Editing a minibinder against a zeta toxin domain protein

The binder covers a surface that runs from two helices bearing acidic side chains, across several strands and loops, to the N-terminal tail of its target, a zeta toxin domain-containing protein from Micrococcaceae. It is 67 residues long and meets this surface with two helices and their connecting loop.

Target sequence: MALDLPRQSQFFVDECKAKGYYLVATIATSASLNVIRTELKAGRHRGTDYVHFVRERDAVRNRFIDIMLDCQLTSIIYASSANRHVLARESCIHAMLDDIVAEGIRALTIESDASIDAADRRIIAKRLKELRYADLRYVHRGKKEEPLLWASDAIAWCYNREGNWRKKITPLILDVRSC

Starting binder sequence: RRISLRELVRLLREDFRESLREQRERWRRRGLSRKTQAILVGNFREMYRVRRRLALRRFLLAERRRS

Structure prediction before any mutation:
Amino acid sequence: MALDLPRQSQFFVDECKAKGYYLVATIATSASLNVIRTELKAGRHRGTDYVHFVRERDAVRNRFIDIMLDCQLTSIIYASSANRHVLARESCIHAMLDDIVAEGIRALTIESDASIDAADRRIIAKRLKELRYADLRYVHRGKKEEPLLWASDAIAWCYNREGNWRKKITPLILDVRSC
Amino acid sequence: RRISLRELVRLLREDFRESLREQRERWRRRGLSRKTQAILVGNFREMYRVRRRLALRRFLLAERRRS
Repeated sequence: MALDLPRQSQFFVDECKAKGYYLVATIATSASLNVIRTELKAGRHRGTDYVHFVRERDAVRNRFIDIMLDCQLTSIIYASSANRHVLARESCIHAMLDDIVAEGIRALTIESDASIDAADRRIIAKRLKELRYADLRYVHRGKKEEPLLWASDAIAWCYNREGNWRKKITPLILDVRSC
Repeated sequence: RRISLRELVRLLREDFRESLREQRERWRRRGLSRKTQAILVGNFREMYRVRRRLALRRFLLAERRRS
């Protein structure tokens, strides 16, 4: 389903493996990224370099959600019920790349995990070749390097918790795709 | 609860206006500079257009299933 995302939108991706498998892509325009990064950095707990929702207290979680709402961040969730996380991740990456190609997205940042980064690169390269799409630049980055990844982490955590936490971030979710 | 397409378009227009007004109030309370607000308004308008389009498409698909 075509979304008609703004030109120069960028994707920032993190995963969640708790109840099933999700990839969360947070999307913002290039023109807004530096402002959004500054706002998200203001949500850190004193003395920390990044936000990681599973390890934060609720006061930090609520403050960070308010900042995400203030920035009007937009997320797509890619959900898979595959039994093995490797297969689930591949299916979600395929669905995400299908969206990226259909929308003409040129920039993707994925949270780095040394154990899977090489497999990611092979999957992405193969799929982009199948789709005949050469315009995507993608990188793996650590959480300390990219605040937009904290937003994806926050969405993933809240969505997986259901109930009140999911409700708080539902306004930021554009769509949930089954993979 | 059933609404017409015309009513949905009206509700989406009002939702946008109210959402933007509320968002400007939050930025003001946080003390964000006018430059920062202008950039965030730009992203807000772009992403809201996407959300509104999806809402309209879902409404039309639901109408087809009832017919």

All structures and binding effects here are computed, so experiments might show something different. Each trial edits the binder and is compared with the working design, the best one so far.

1. What do T36S, L40S and R57M do, given that Thr36 touches target Val35, Leu40 touches target Val35 and Cys71, and Arg57 lies against target Met1 and hydrogen-bonds to the Ala2 backbone? Predicted binding is much weaker, and the starting design stays. The variant cannot be placed reliably on the target. The small, polar serines may leave its Val35 patch poorly covered.

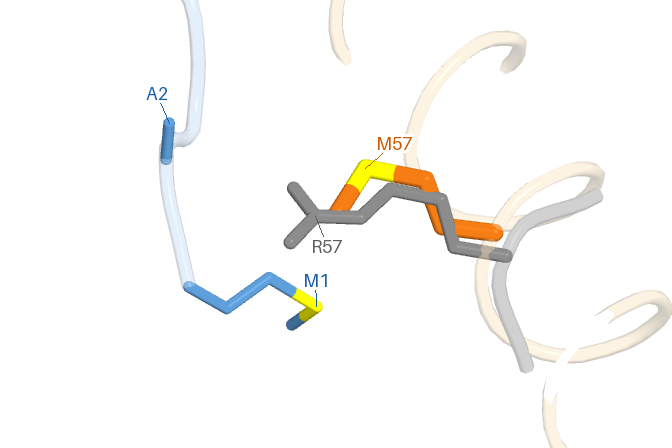
R57M beside target Met1 and Ala2, with the old side chain gray, the new one orange and target residues blue. Only one of the repeated predictions is pictured each time, with dashes for its possible hydrogen bonds; the text follows the consensus of the predictions, so the two can differ.

2. How do M47L, R51M and L54F fare? Met47 sits against target Pro6, Ile27, Ala28 and Thr74; Arg51 hydrogen-bonds to target Thr74 and the backbone of Leu73, Pro171 and Leu172; Leu54 touches target Met1, Leu3 and Leu174. Computed binding goes down, so the edits are dropped. Leu47 keeps only target Pro6, Met51 merely touches target Leu174, and Phe54 adds target Asp175. The losses at 47 and 51 probably outweigh that gain.

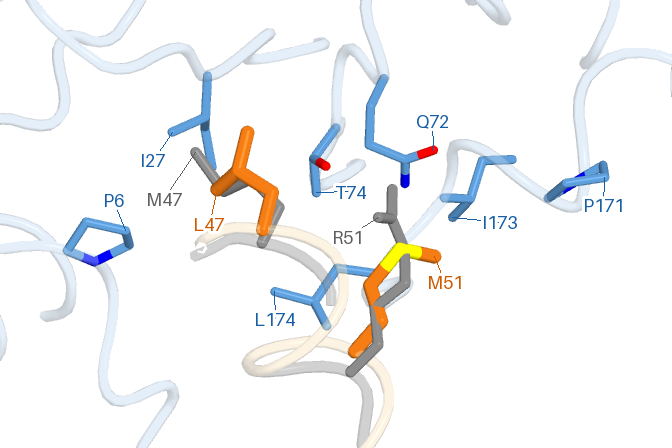
R51M and M47L near target Pro6, Ile27, Thr74 and Leu174.

3. What follows from R26Y, R30M and F44Y, where both arginines form salt bridges with target Asp70, Arg30 also pairs with target Glu39, and Phe44 touches target Gln72? The set is predicted to weaken binding greatly and is discarded. No dependable bound arrangement emerges, plausibly because the acidic patch loses its positive partners.

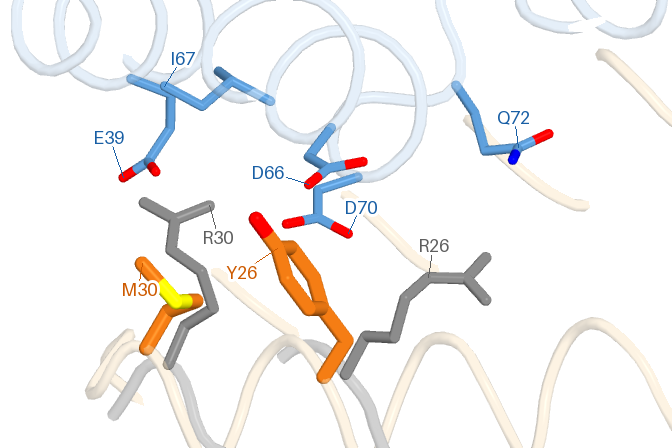
R26Y and R30M, laid onto the earlier design's pose, near target Glu39 and Asp70.

4. What happens with N43Q, L54F and R58K? Asn43 hydrogen-bonds to target Thr29 and Ser32, Leu54 touches target Met1, Leu3 and Leu174, and Arg58 pairs with target Asp175. Predicted affinity rises, and this becomes the working design. Gln43 still bonds to target Thr29 and now reaches Ala28, Ile36 and the Gln72 backbone. Phe54 adds target Asp175, while Lys58 trades the salt bridge for contact with target Met1. The longer amide and larger ring may fill the interface better, though neither is tested alone.

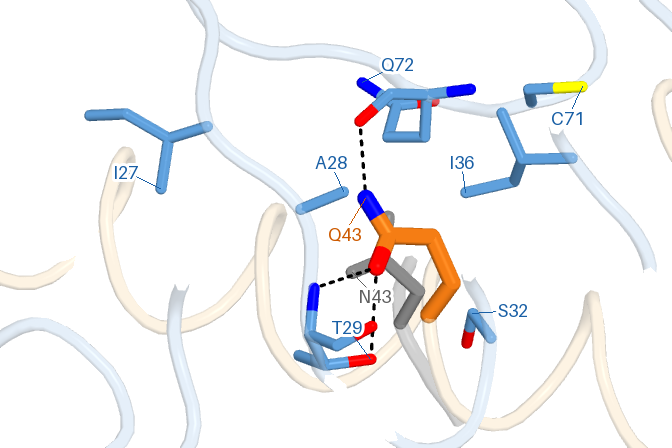
N43Q among target Ala28, Thr29, Ser32, Ile36 and Gln72.

5. How does binding respond to R26Q, F44L and M47I? Arg26 pairs with target Asp70, Phe44 touches target Gln72, and Met47 meets target Ile27, Ala28 and Thr74. Predicted affinity falls sharply, and the edits are dropped. Gln26 only grazes its partner, Leu44 keeps its contact, and Ile47 retains just target Thr74. Binder Gln43 also loses its bond to the target's Thr29 backbone. Lost charge and a poorer fit at 47 could both contribute.

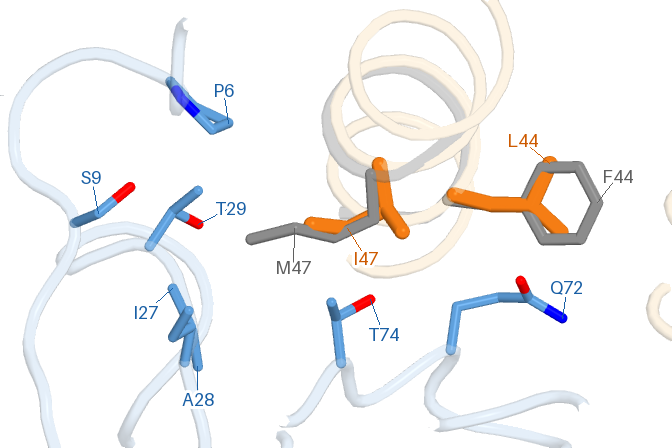
M47I and F44L near target Ile27, Ala28, Gln72 and Thr74.

6. What about R30E, R51M and K58Q, where Arg30 pairs with target Glu39 and Asp70, Arg51 bonds to target Thr74 and nearby backbone, and Lys58 touches target Met1? The combination is computed to be highly unfavorable and is not kept. Its placement is too uncertain to read contacts from. Glu30 probably repels the acidic patch, and methionine cannot replace arginine's hydrogen bonds.

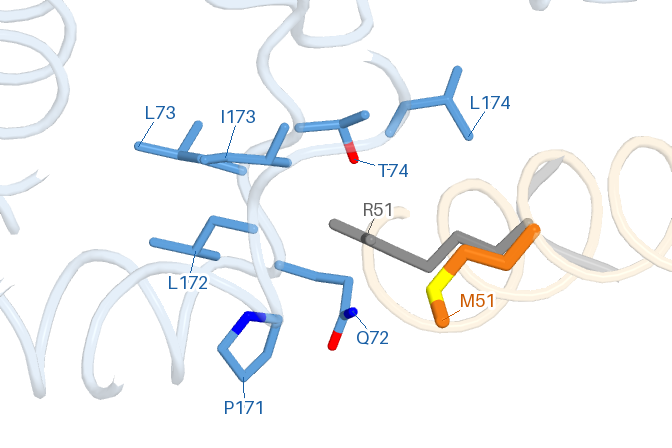
R51M, laid onto the earlier design's pose, near target Leu73, Thr74 and Pro171.

7. What comes of Q23T, I39V and V50A? Gln23 hydrogen-bonds to target Asp70, Ile39 rests against target Ser32 and Val35, and Val50 touches target Leu5, Pro6 and Leu174. Predicted binding is about the same, and the working design stays. Thr23 touches its partner without the bond, Val39 keeps the same neighbors, and Ala50 retains only target Leu5. The lost contacts seem to contribute little.

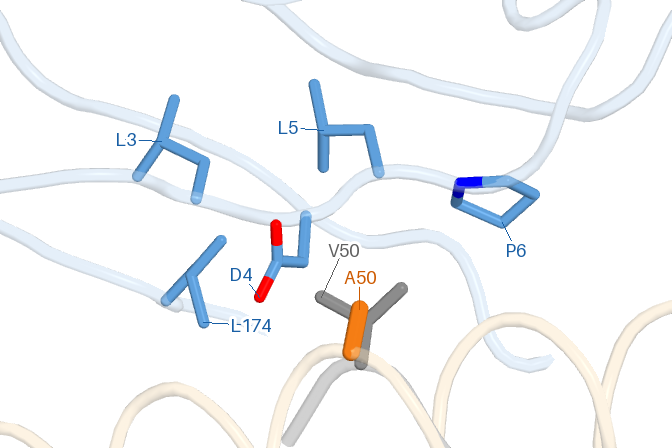
V50A near target Leu5, Pro6 and Leu174.

8. What is the effect of L32K, R53L and R57K? Leu32, in the loop, grazes target Glu39; Arg53 grazes target Asp4; Arg57 engages target Met1, Ala2 and Asp4. Computed binding goes up, and all three edits are carried forward. Lys32 forms a salt bridge with target Glu39, Leu53 makes no lasting contact, and Lys57 preserves the arginine's interactions. The new charge pair is a likely reason, although it is not isolated.

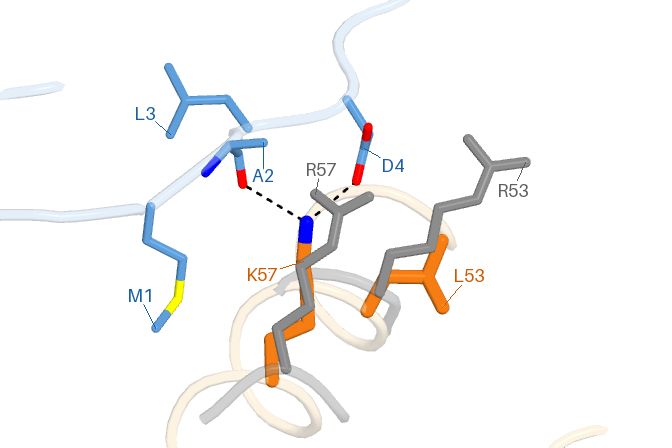
R57K and R53L beside target Met1, Ala2 and Asp4.

9. Where do F44M, M47L and R51M lead? Phe44 touches target Gln72, Met47 spans target Pro6, Ile27, Ala28 and Thr74, and Arg51 hydrogen-bonds to target Gln72, Leu73, Thr74 and Pro171. They are predicted to weaken binding and are dropped. Met44 keeps its contact, Leu47 holds only target Pro6, and Met51 lies against target Thr74, Ile173 and Leu174. Nonpolar contact at 51 apparently cannot make up for the lost bonds and reach.

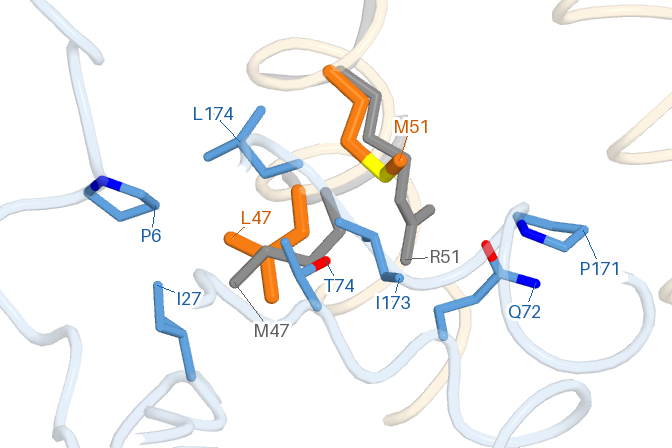
R51M and M47L near target Pro6, Thr74, Ile173 and Leu174.

10. What do Q23A, E46K and F54M change? Gln23 bonds to target Asp70, Glu46 touches target Pro6 and Thr29, and Phe54 covers target Met1, Leu3, Leu174 and Asp175. Predicted affinity holds roughly level, so the working design remains. Ala23 stays in contact without the bond, Lys46 loses target Thr29, and Met54 loses target Asp175. Binder Trp27 also loses its bond to the target's Asp70 backbone, while Gln43 gains one to the target's Cys71 backbone. These shifts may be minor or may cancel.

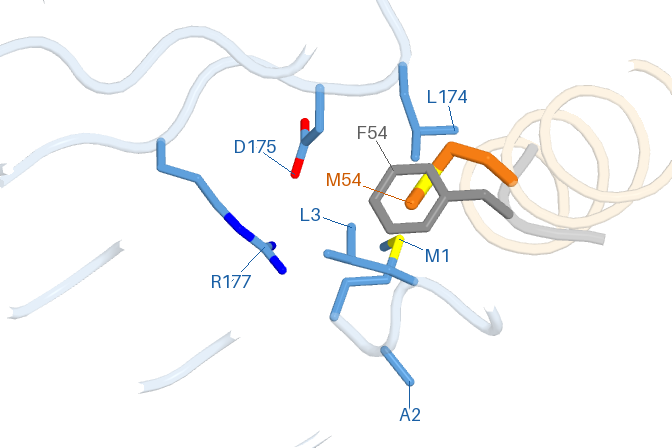
F54M near target Met1, Leu3, Leu174 and Asp175.

11. How do I39W, L40W and L61I turn out, given that Ile39 touches target Ser32 and Val35, Leu40 touches target Val35 and Cys71, and Leu61 brushes target Met1? Computed binding goes down steeply, and the set is discarded. Trp39 keeps the same neighbors, Trp40 adds target Ile36 and Glu39, and Ile61 settles against target Met1. However, binder Gln43 loses target Ala28 and its bond to the Thr29 backbone, suggesting that the bulky rings disturb the fit nearby.

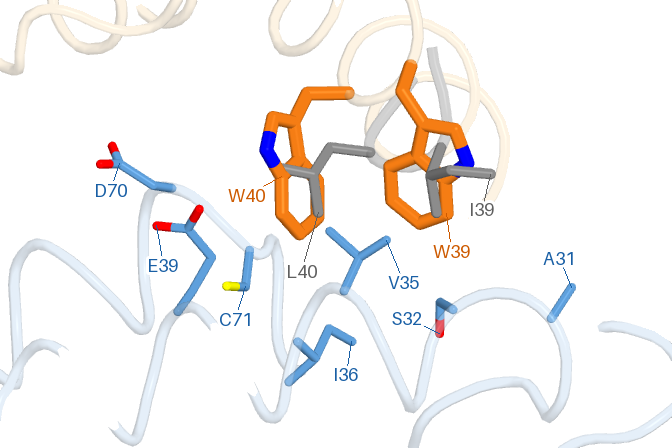
L40W and I39W near target Ser32, Val35, Ile36 and Glu39.

12. What results from W27H, Y48F and R51M? Trp27 hydrogen-bonds to the target's Asp70 backbone, Tyr48 has no lasting contact, and Arg51 bonds to target Gln72, Leu73, Thr74 and Pro171. Predicted binding is weaker, so nothing is kept. His27 still touches target Asp70, but neither it nor binder Gln23 bonds there. Phe48 grazes target Gln72, and Met51 touches only target Leu174. Since trial 10 tolerates losing those Asp70 bonds, the loss of Arg51 is the likelier cause.

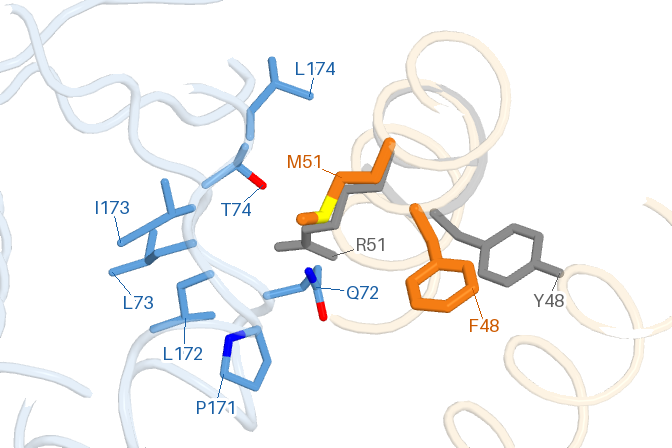
R51M and Y48F near target Gln72, Thr74, Pro171 and Leu174.

13. What happens with V41L, M47L and L53R, where Val41 and Leu53 make no persistent contact and Met47 meets target Pro6, Ile27, Ala28 and Thr74? Predicted affinity falls a long way, and the edits are dropped. Leu41 remains unengaged, Arg53 touches target Asp4, and Leu47 loses target Ile27 and Ala28. Leucine's shorter reach may matter, but the contacts do not explain so large a fall.

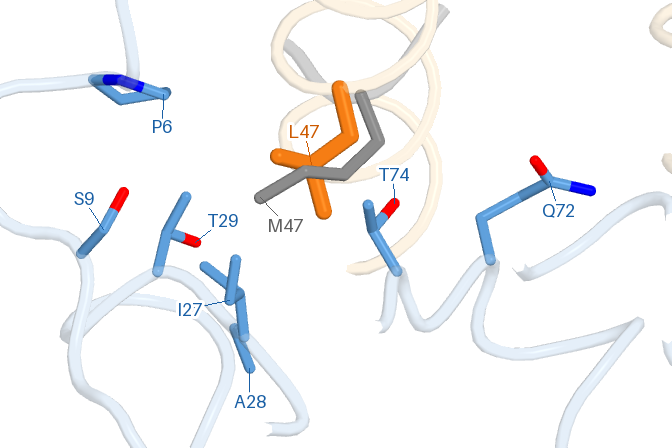
M47L near target Pro6, Ile27, Ala28 and Thr74.

14. How do I39V, F44M and M47L fare? Ile39 touches target Ser32 and Val35, Phe44 touches target Gln72, and Met47 spans target Pro6, Ile27, Ala28 and Thr74. The set is computed to be unfavorable and is left behind. Val39 and Met44 keep their partners, while Leu47 retains only target Thr74. Because I39V is tolerated in trial 7, suspicion falls on the other edits, particularly M47L.

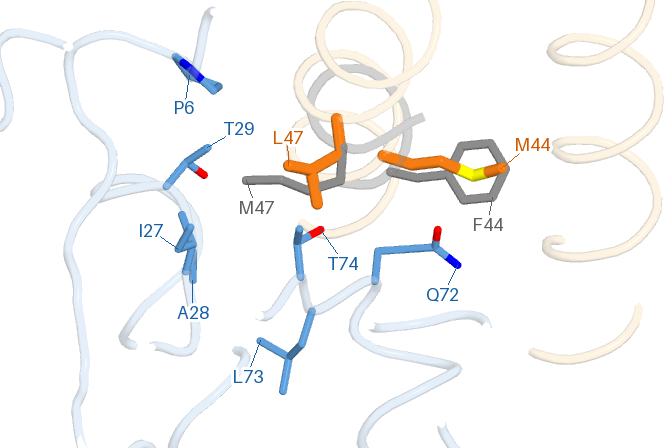
M47L and F44M near target Ile27, Ala28, Gln72 and Thr74.

15. What do I39F, Q43M and E46Q do? Ile39 touches target Ser32 and Val35, Gln43 hydrogen-bonds to target Thr29 and Gln72, and Glu46 touches target Pro6 and Thr29. Predicted binding is far weaker, and the working design stands. Phe39 keeps its neighbors, Gln46 retains target Pro6, and Met43 touches target Ser32, Ile36 and Cys71 without hydrogen bonds. Binder Met47 also loses target Ile27 and Ala28. The missing amide, perhaps with added bulk at 39, may unseat this stretch of helix.

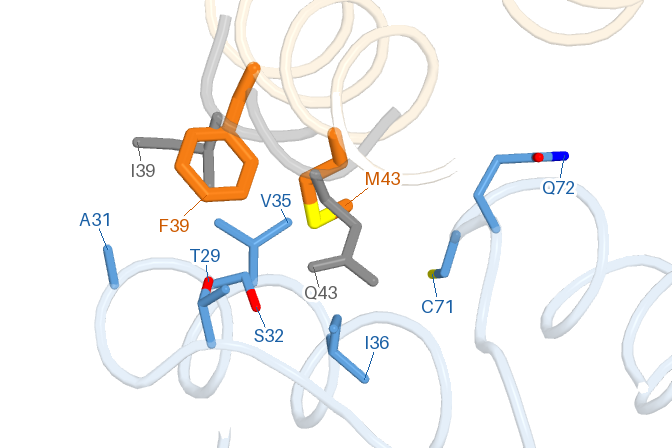
Q43M and I39F near target Thr29, Ser32, Val35 and Gln72.

The best design overall comes from trial 8 and carries L32K, N43Q, R53L, L54F, R57K and R58K. Its predicted binding is much stronger than the starting design's, and its interface is modelled with confidence.

Final binder sequence: RRISLRELVRLLREDFRESLREQRERWRRRGKSRKTQAILVGQFREMYRVRRLFALKKFLLAERRRS

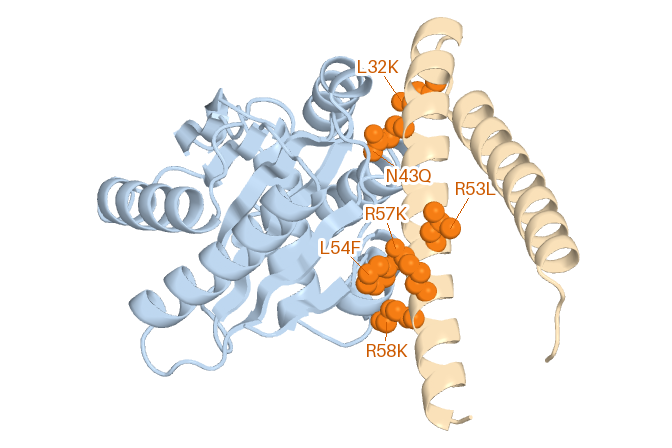
The whole final complex, with the target pale blue, the binder pale orange and side chains that differ from the start as orange spheres.

The predictions favor an interface centered on binder positions 43, 47 and 51, though each role is inferred from grouped edits. Glutamine at 43 bonds to the target backbone at Thr29 and Gln72. Flexible, unbranched methionine at 47 reaches target Ile27 and Ala28. Arginine at 51 donates hydrogen bonds around target Leu73, Thr74 and Pro171.

Around this center, they favor positive side chains at binder positions 26, 30 and 32, near target Glu39 and Asp70, and medium-sized nonpolar ones at 39 and 40, against target Val35. The target's N-terminal tail suits phenylalanine or methionine at binder position 54 and a positive residue at 57, while binder positions 23, 46 and 50 appear tolerant. The predictions disfavor designs with branched residues at 47, methionine at 43 or 51, paired tryptophans at 39 and 40, or less positive charge facing the target's acidic patch.